A loop phenylalanine offers its aromatic ring at this site on the bacterial molybdopterin synthase sulfur carrier subunit, among strands and loops that mix hydrophobic, polar and charged side chains. The binder is a nanobody, and both chains are numbered sequentially, without an antibody scheme. All structures and binding outcomes here are computed, not measured.

Target sequence: MVTIHLFGMTKMLAGNQGTLSLSLHDGKRVKDLVSVIDAAYPKIGELLQKKKVLVSVNQEIAHEDLEVKDGDEIALLPPFAGGSEGC

Starting binder, the first running best: EVQLVESGGGLVQPGGSLRLSCAASGFTISSSYMHWVRQAPGKGLEWIGRISYGGSTNYAPSLKSLVTISRDNSKNTLYLQMNSLRAEDTATYYCVRFKHSDSGYGFVHWGQGTTVTVSS

A model of the two together, with the target as the first chain:
Amino acid sequence: MVTIHLFGMTKMLAGNQGTLSLSLHDGKRVKDLVSVIDAAYPKIGELLQKKKVLVSVNQEIAHEDLEVKDGDEIALLPPFAGGSEGC
Amino acid sequence: EVQLVESGGGLVQPGGSLRLSCAASGFTISSSYMHWVRQAPGKGLEWIGRISYGGSTNYAPSLKSLVTISRDNSKNTLYLQMNSLRAEDTATYYCVRFKHSDSGYGFVHWGQGTTVTVSS
């Protein structure tokens, strides 16, 4: 089980949820997490696969081969465009 | 209010060097992890590296020998030194700051970016 913090467009695409909790199966790397997200939230998964959103693990930017452990804090960091903070 | 303003981009010849700046306001730059990220035209985001609270740096393995991140706390400014530039380094370069918190408060702040074009 990992906690995923969502901001901007990724938060909107998750129905304005600020966090998600997801279970990982075999192969516990960032790329495997992307696959789990893609299955549950295809539009967010597309952004991750196209590298339009950065992934952090425990407040460090992670590459796809980084091991993800149970209880890790993950964030999806989209650029400011499209995600409104208001006017 | 937090603002991040990148500068120093422009046209540079292959093999050249360039230093980008990111002027920060609304927070003290040494109290935050600061990151550099770039995006080439039509490509995805690529993380370059970061500098921690204490000044230690970490870089993407493919860029480690080509870039240096530093900061000047008296000017509240982050820097990216790039060497041996090639056409593939053509991109918009952003400084980025983020935090997520167990208390439910978090943020992500991006600058507007500065464009570097490497062309002969």

Round 1. Do G106W and F107I make the nanobody a weaker predicted binder?

Result: Yes, far weaker, with no reliable placement on the target. Both original CDR3 residues only graze target F7. Tryptophan may crowd the loop where glycine fits, although the isoleucine could share the blame.

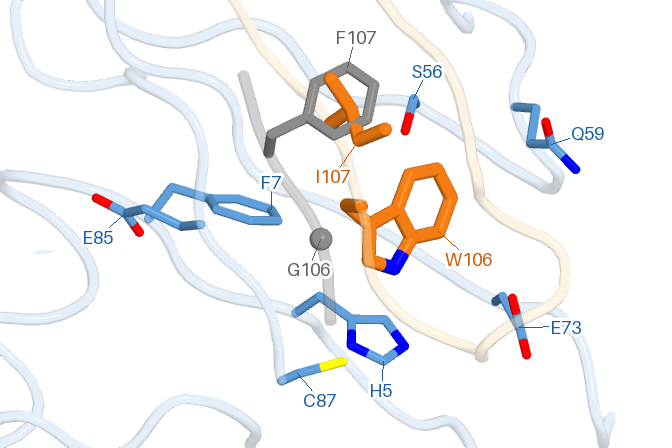
G106W and F107I near target F7, with old side chains in gray, new ones in orange and target residues in blue. In every panel, a dashed line is a polar contact in that particular model; the description keeps to bonds found in a majority of the models.

Round 2. True or false: with H35F and R50H, predicted binding falls below that of the running best.

Result: True, far below, and the modelled complex becomes uncertain. Binder H35 in CDR1 rests against target I61, while R50 in CDR2 forms a salt bridge with target E60. Histidine, shorter and mostly neutral, is probably a poor substitute for that arginine.

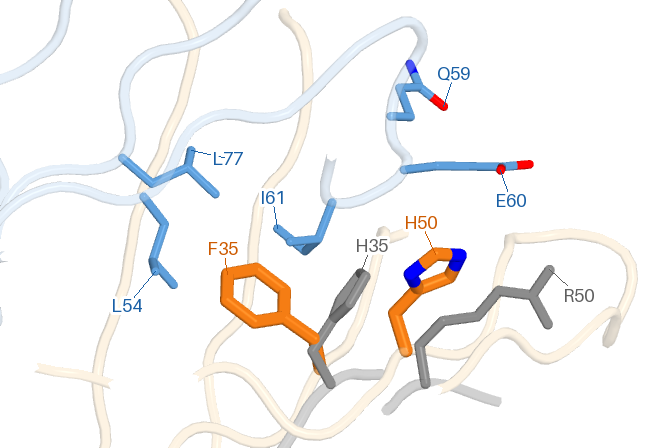
H35F and R50H beside target E60 and I61.

Round 3. Would Y33N, R50I and F107V likely compromise the binder's hold?

Result: Yes, likely severely; no dependable pose emerges. Binder Y33 in CDR1 and R50 both meet target E60, and isoleucine cannot pair with its charge. That loss may matter, but it cannot be separated from the shrinking of binder residues 33 and 107.

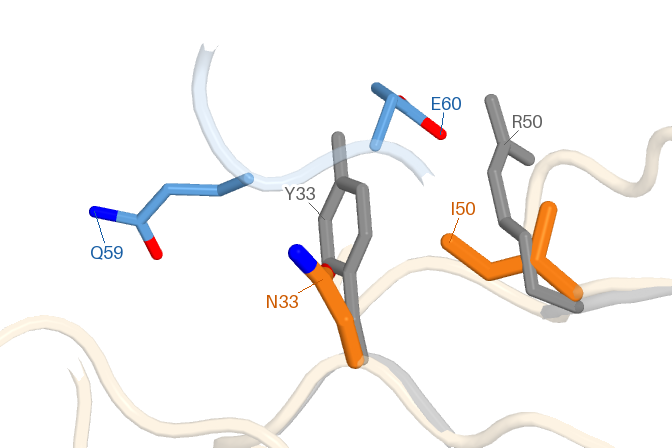
Y33N and R50I, overlaid on the earlier pose, near target Q59 and E60.

Round 4. Do H100P, D102G and F107A weaken predicted binding?

Result: Yes, greatly, leaving no convincing complex. In CDR3, H100 lies against target H5, Q59, E73 and A75, and its backbone hydrogen-bonds to Q59. Proline could distort this stretch, outweighing any relief from removing binder D102's negative charge beside target E73.

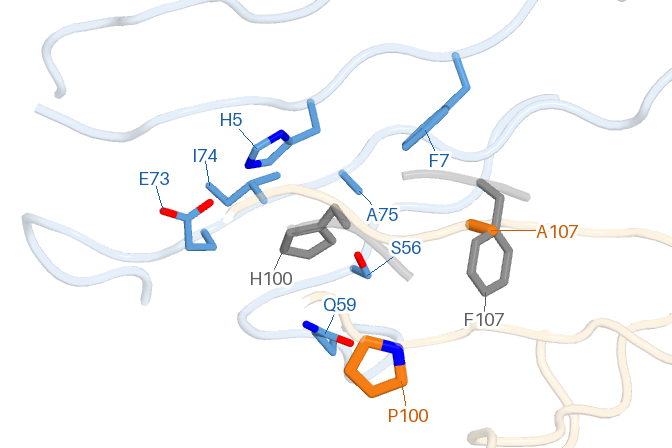
H100P and F107A, overlaid on the earlier pose, near target H5, F7 and Q59.

Round 5. True or false: with Y33F, F98R and D102W, the nanobody is expected to bind less well.

Result: True, much less well, and its position is unresolved. F98 in CDR3 nestles among target S56, Q59, I61 and L77. Putting a charge on this partly hydrophobic patch is a plausible cause, though this round does not isolate it.

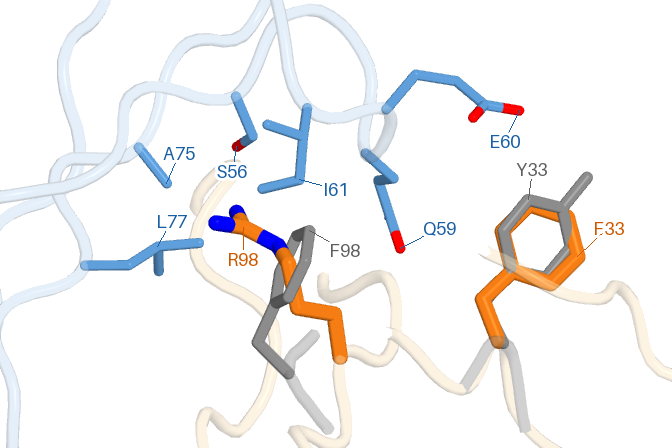
F98R and Y33F, overlaid on the earlier pose, near target E60, I61 and L77.

Round 6. Would K99L likely loosen the binder's hold?

Result: Yes, the predicted hold is far looser, with no trustworthy pose. K99 in CDR3 only brushes target F7 and Q59, so its contacts do not explain the loss.

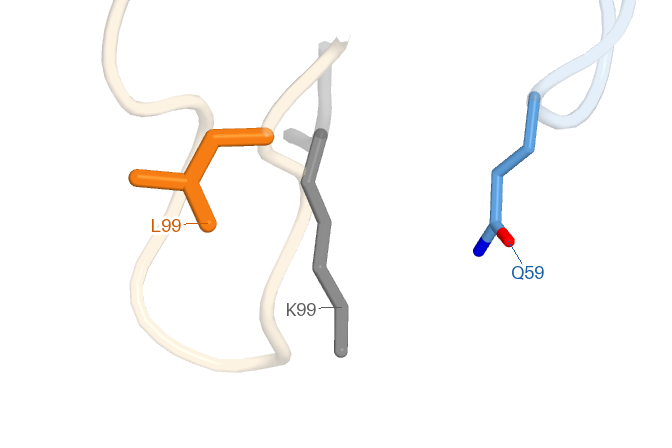
K99L beside target Q59.

Round 7. Do H35I and V108I make this a weaker binder in the model?

Result: Yes, far weaker, and it cannot be placed with confidence. Binder H35 touches target I61, and V108 in CDR3 sits on target F7 and L77. Isoleucine seems chemically suited to both, so the trouble may be shape, at either position.

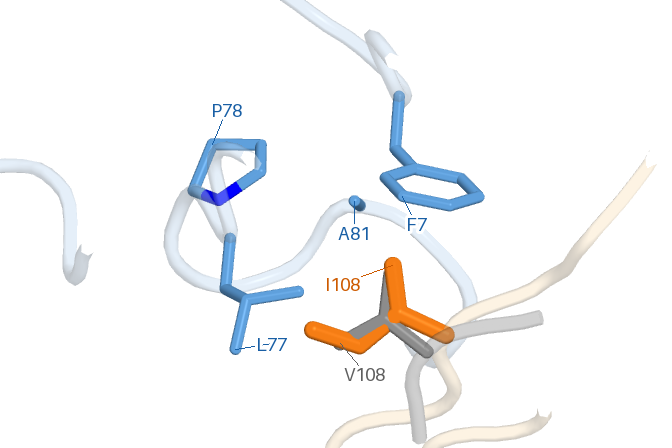
V108I near target F7 and L77.

Round 8. True or false: with G106S, predicted binding no longer matches the running best.

Result: False; it is predicted to bind better, and G106S is carried forward. Where glycine hardly reaches target F7, serine packs against it and makes a backbone-to-backbone hydrogen bond with target C87. Nearby, binder H100 and D102 gain hydrogen bonds to target Q59 and H5 respectively, and binder Y105 meets target G86. A small side chain may steady CDR3 without crowding it.

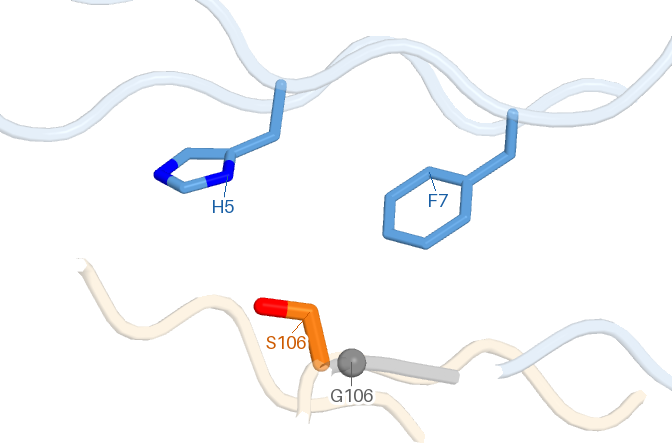
G106S beside target H5 and F7.

Round 9. Would Y33R and H100Y likely compromise the hold on the target?

Result: Unlikely; the predicted hold tightens, and both swaps join the running best. Binder R33 still packs against target E60, adding a salt bridge to it and a hydrogen bond to the backbone of target Q59. Binder Y100 keeps most of histidine's contacts and adds hydrogen bonds to the target backbone at N58 and Q59, plausibly helped by its longer reach. Binder Y105 loses touch with target G86. Either swap could account for the gain.

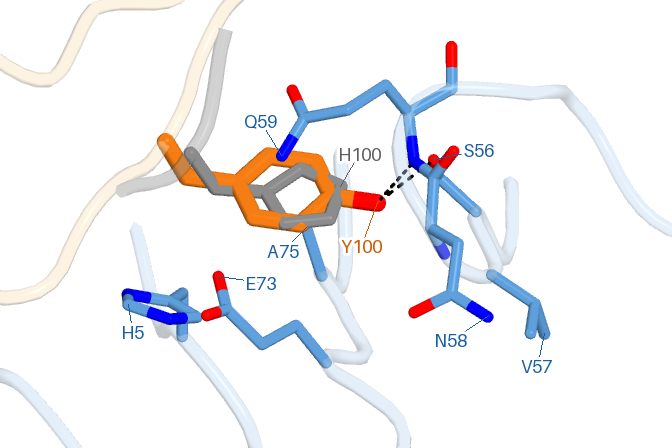
H100Y among target H5, S56, N58 and Q59.

Round 10. Do R33Y, D102R and Y105F make the nanobody a weaker predicted binder?

Result: No, a stronger one, and all three are kept. Binder D102 holds a like charge near target E73, whereas R102 forms a salt bridge with it and a hydrogen bond with target T3. The restored Y33 gives up the salt bridge to target E60, and F105 merely skims target E85. Turning repulsion into attraction is a plausible explanation, though it is not tested alone.

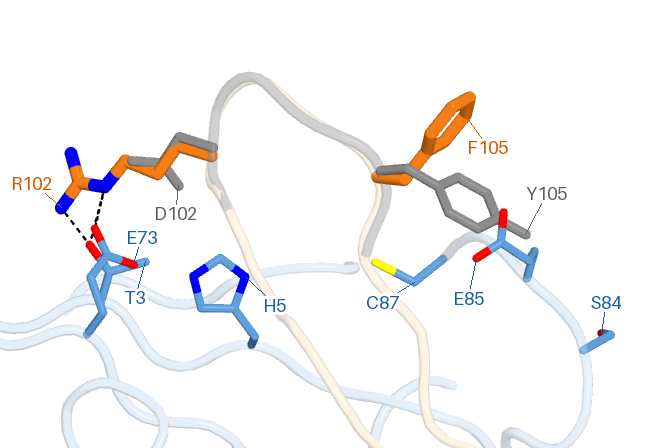
D102R and Y105F near target T3, E73 and E85.

Round 11. True or false: with F98R alone, the nanobody is expected to bind less well than the running best.

Result: True, far less well, without a credible pose. This time the damage belongs to one swap. The binder loses the ring that covers target I61 and L77, and arginine would probably have to shed water there without an acidic partner to compensate.

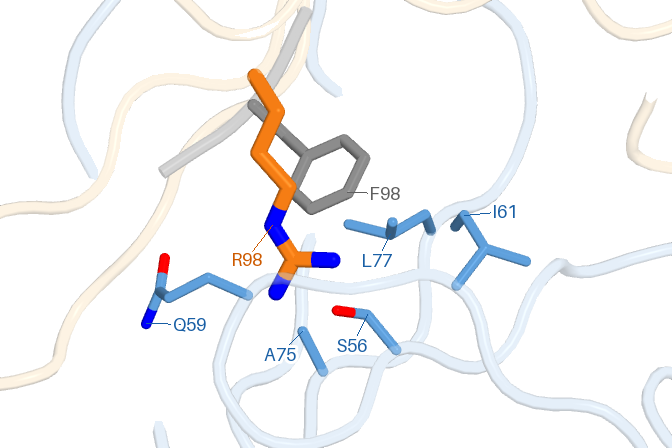
F98R, overlaid on the earlier pose, among target S56, I61 and L77.

Round 12. Would F98I, V108S and H109Y likely undermine the binder's hold?

Result: Yes, likely by a wide margin, and no clear binding arrangement remains. Binder F98 and V108 both cover target L77, while H109 in CDR3 hydrogen-bonds to the backbone of target G83. Smaller residues at 98 and 108 may leave hydrophobic surface uncovered; the tyrosine's part is unknown.

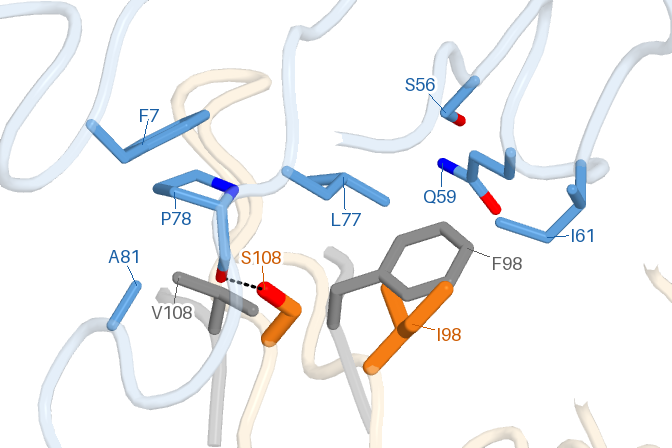
V108S and F98I near target F7, I61 and L77.

Round 13. Do Y100I, F107Y and V108I weaken computed binding?

Result: Yes, greatly. Binder I100 keeps its backbone hydrogen bond to target Q59 but loses tyrosine's bonds to target S56 and the nearby backbone. Binder I108 meets the same partners as valine, and Y107 stays peripheral. Binder R102 also loses packing against target T3 and E73, as does H109 against target G83. The missing polar network at 100 is a reasonable suspect.

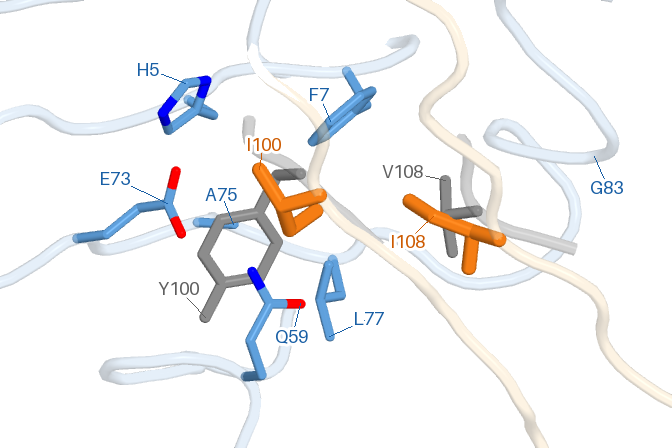
Y100I and V108I near target F7, Q59 and L77.

Round 14. True or false: with H35V and R102L, predicted binding drops below the running best.

Result: True, far below, with the pose in doubt. Leucine cannot reproduce binder R102's salt bridge to target E73 or its hydrogen bond to target T3. Binder H35 now scarcely touches target I61, but replacing it may also contribute.

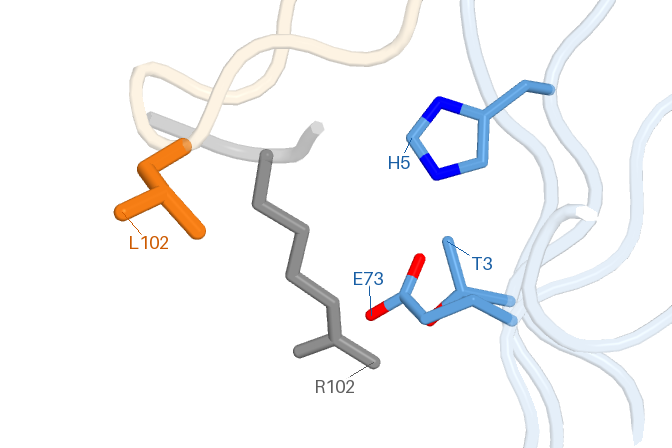
R102L, overlaid on the earlier pose, near target T3 and E73.

Round 15. Would Y100S likely compromise the binder's hold?

Result: Yes, the predicted hold weakens. Tyrosine spans target H5, S56, Q59, E73, I74 and A75, whereas serine reaches only H5. Binder Y33, H35 and Y53 pick up contacts with target Q59, apparently too little to compensate. A hydroxyl seems insufficient without the ring that positions it and fills the space.

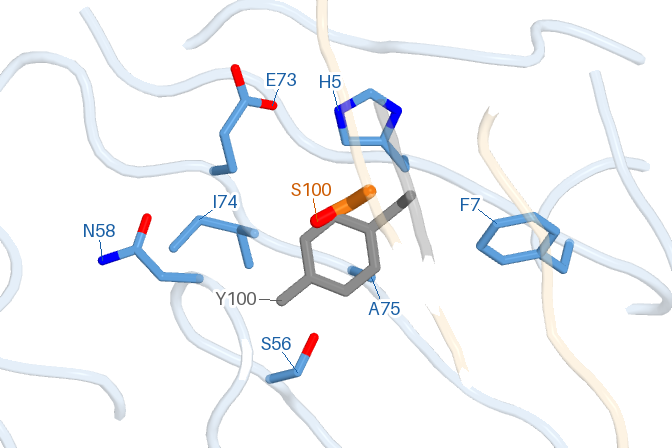
Y100S among target H5, S56 and E73.

Round 16. Do F107R and V108S make this a weaker binder in the model?

Result: Yes, far weaker, with no reliable fit to the target. Binder F107 makes only glancing contacts, while V108 presses on target F7 and L77. A small polar serine probably suits that hydrophobic pair poorly, although the new arginine could also hurt.

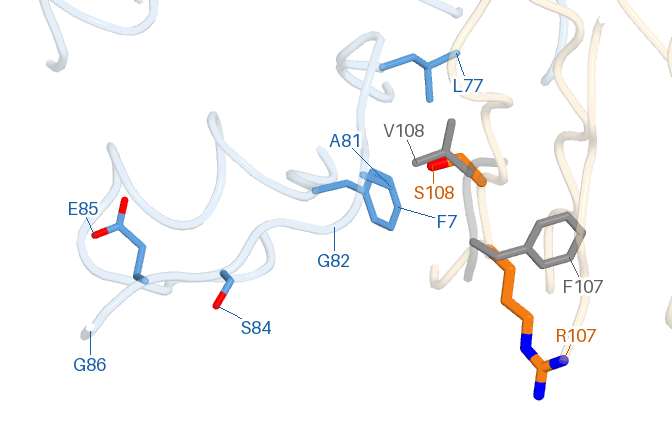
V108S and F107R near target F7, L77 and E85.

Round 17. True or false: with R102P and S106G, the nanobody is expected to bind less well.

Result: True, predicted binding declines. Binder P102 still touches target E73 but offers neither the salt bridge nor the hydrogen bond to target T3. Glycine at 106 gives up serine's packing against target F7. Both losses could contribute.

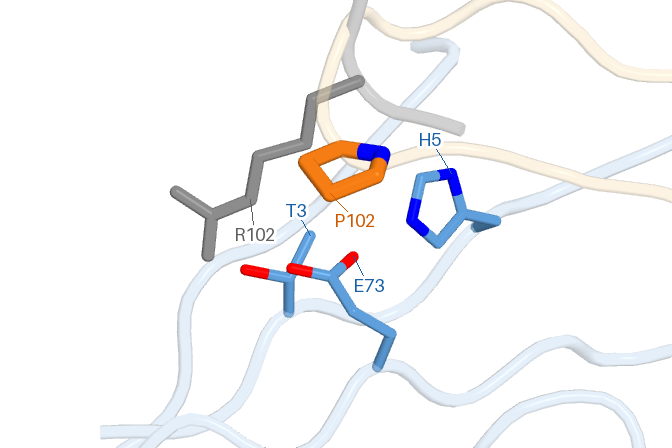
R102P near target T3, H5 and E73.

Round 18. Would F107Y likely loosen the hold on the target?

Result: Unlikely; the predicted hold stays about the same, and the swap is not kept. Both rings only brush target F7, so the added hydroxyl appears to have little to do. Binder H109 loses its packing against target G83 at no evident cost. This suggests that the drop in round 13 owes more to the isoleucines.

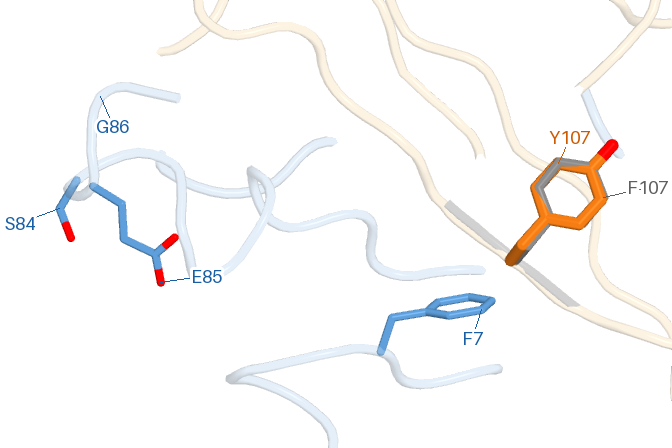
F107Y near target F7, S84 and E85.

Round 19. Do Y53T and V108Y make the nanobody a weaker predicted binder?

Result: No, a stronger one, and both swaps are kept. Binder Y108 retains valine's contacts with target F7 and L77 and extends to P78 and F80. It also hydrogen-bonds to the backbone of target P78 and pairs its own backbone with that of target E85. Other contacts shift: binder Y94 meets target A81, for example, while Y100 loses its bond to target N58. Position 53 in CDR2 has no lasting contact before or after, which points toward Y108 without proving it responsible.

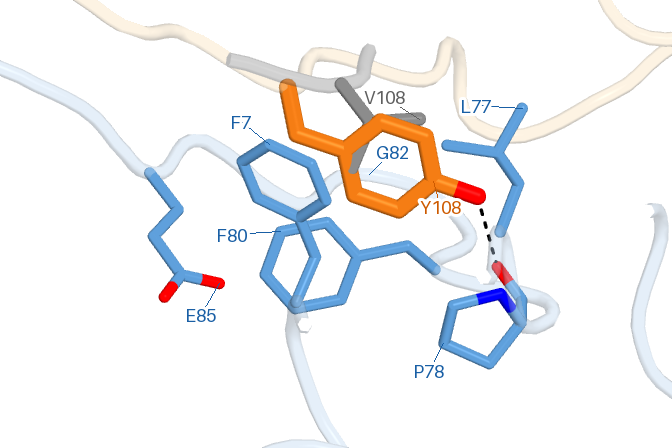
V108Y among target F7, L77, P78 and F80.

The round 19 design is the overall best, predicted to bind far better than the start. It carries Y53T, H100Y, D102R, Y105F, G106S and V108Y.

Final binder: EVQLVESGGGLVQPGGSLRLSCAASGFTISSSYMHWVRQAPGKGLEWIGRISTGGSTNYAPSLKSLVTISRDNSKNTLYLQMNSLRAEDTATYYCVRFKYSRSGFSFYHWGQGTTVTVSS

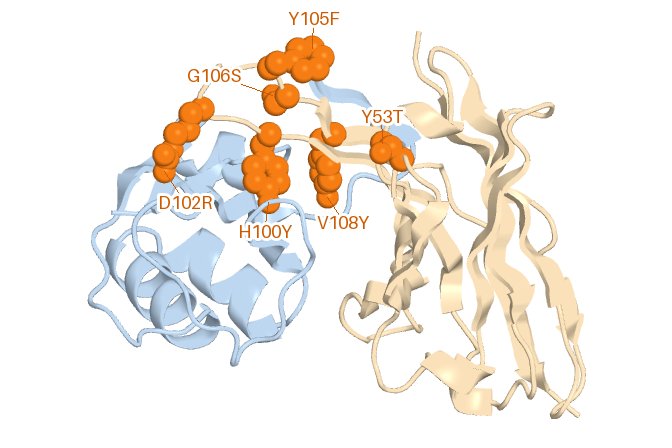
The whole final complex, with the target in pale blue, the binder in pale orange and side chains that differ from the start as orange spheres.

Against this target, the predictions favor a CDR3 with aromatic anchors: phenylalanine at 98 over target I61 and L77, tyrosine at 100 bonding to target S56 and Q59, and tyrosine at 108 reaching from target F7 to F80. They also favor arginines at binder positions 50 and 102, opposite target E60 and E73, and a small serine at 106 beside target F7. The evidence is most direct at 98, 100 and 106, each of which is changed alone. Framework residues V37, L45, W47 and W110, never varied here, supply further hydrophobic packing.

The predictions disfavor arginine at binder position 98, leucine at 99 and serine at 100. Combined swaps also caution against replacing binder H35, removing either salt-bridging arginine, or putting serine at 108. The favored binder covers the target's hydrophobic patch with rings, hydrogen-bonds to the adjoining backbone, and meets target E60 and E73 with positive charge.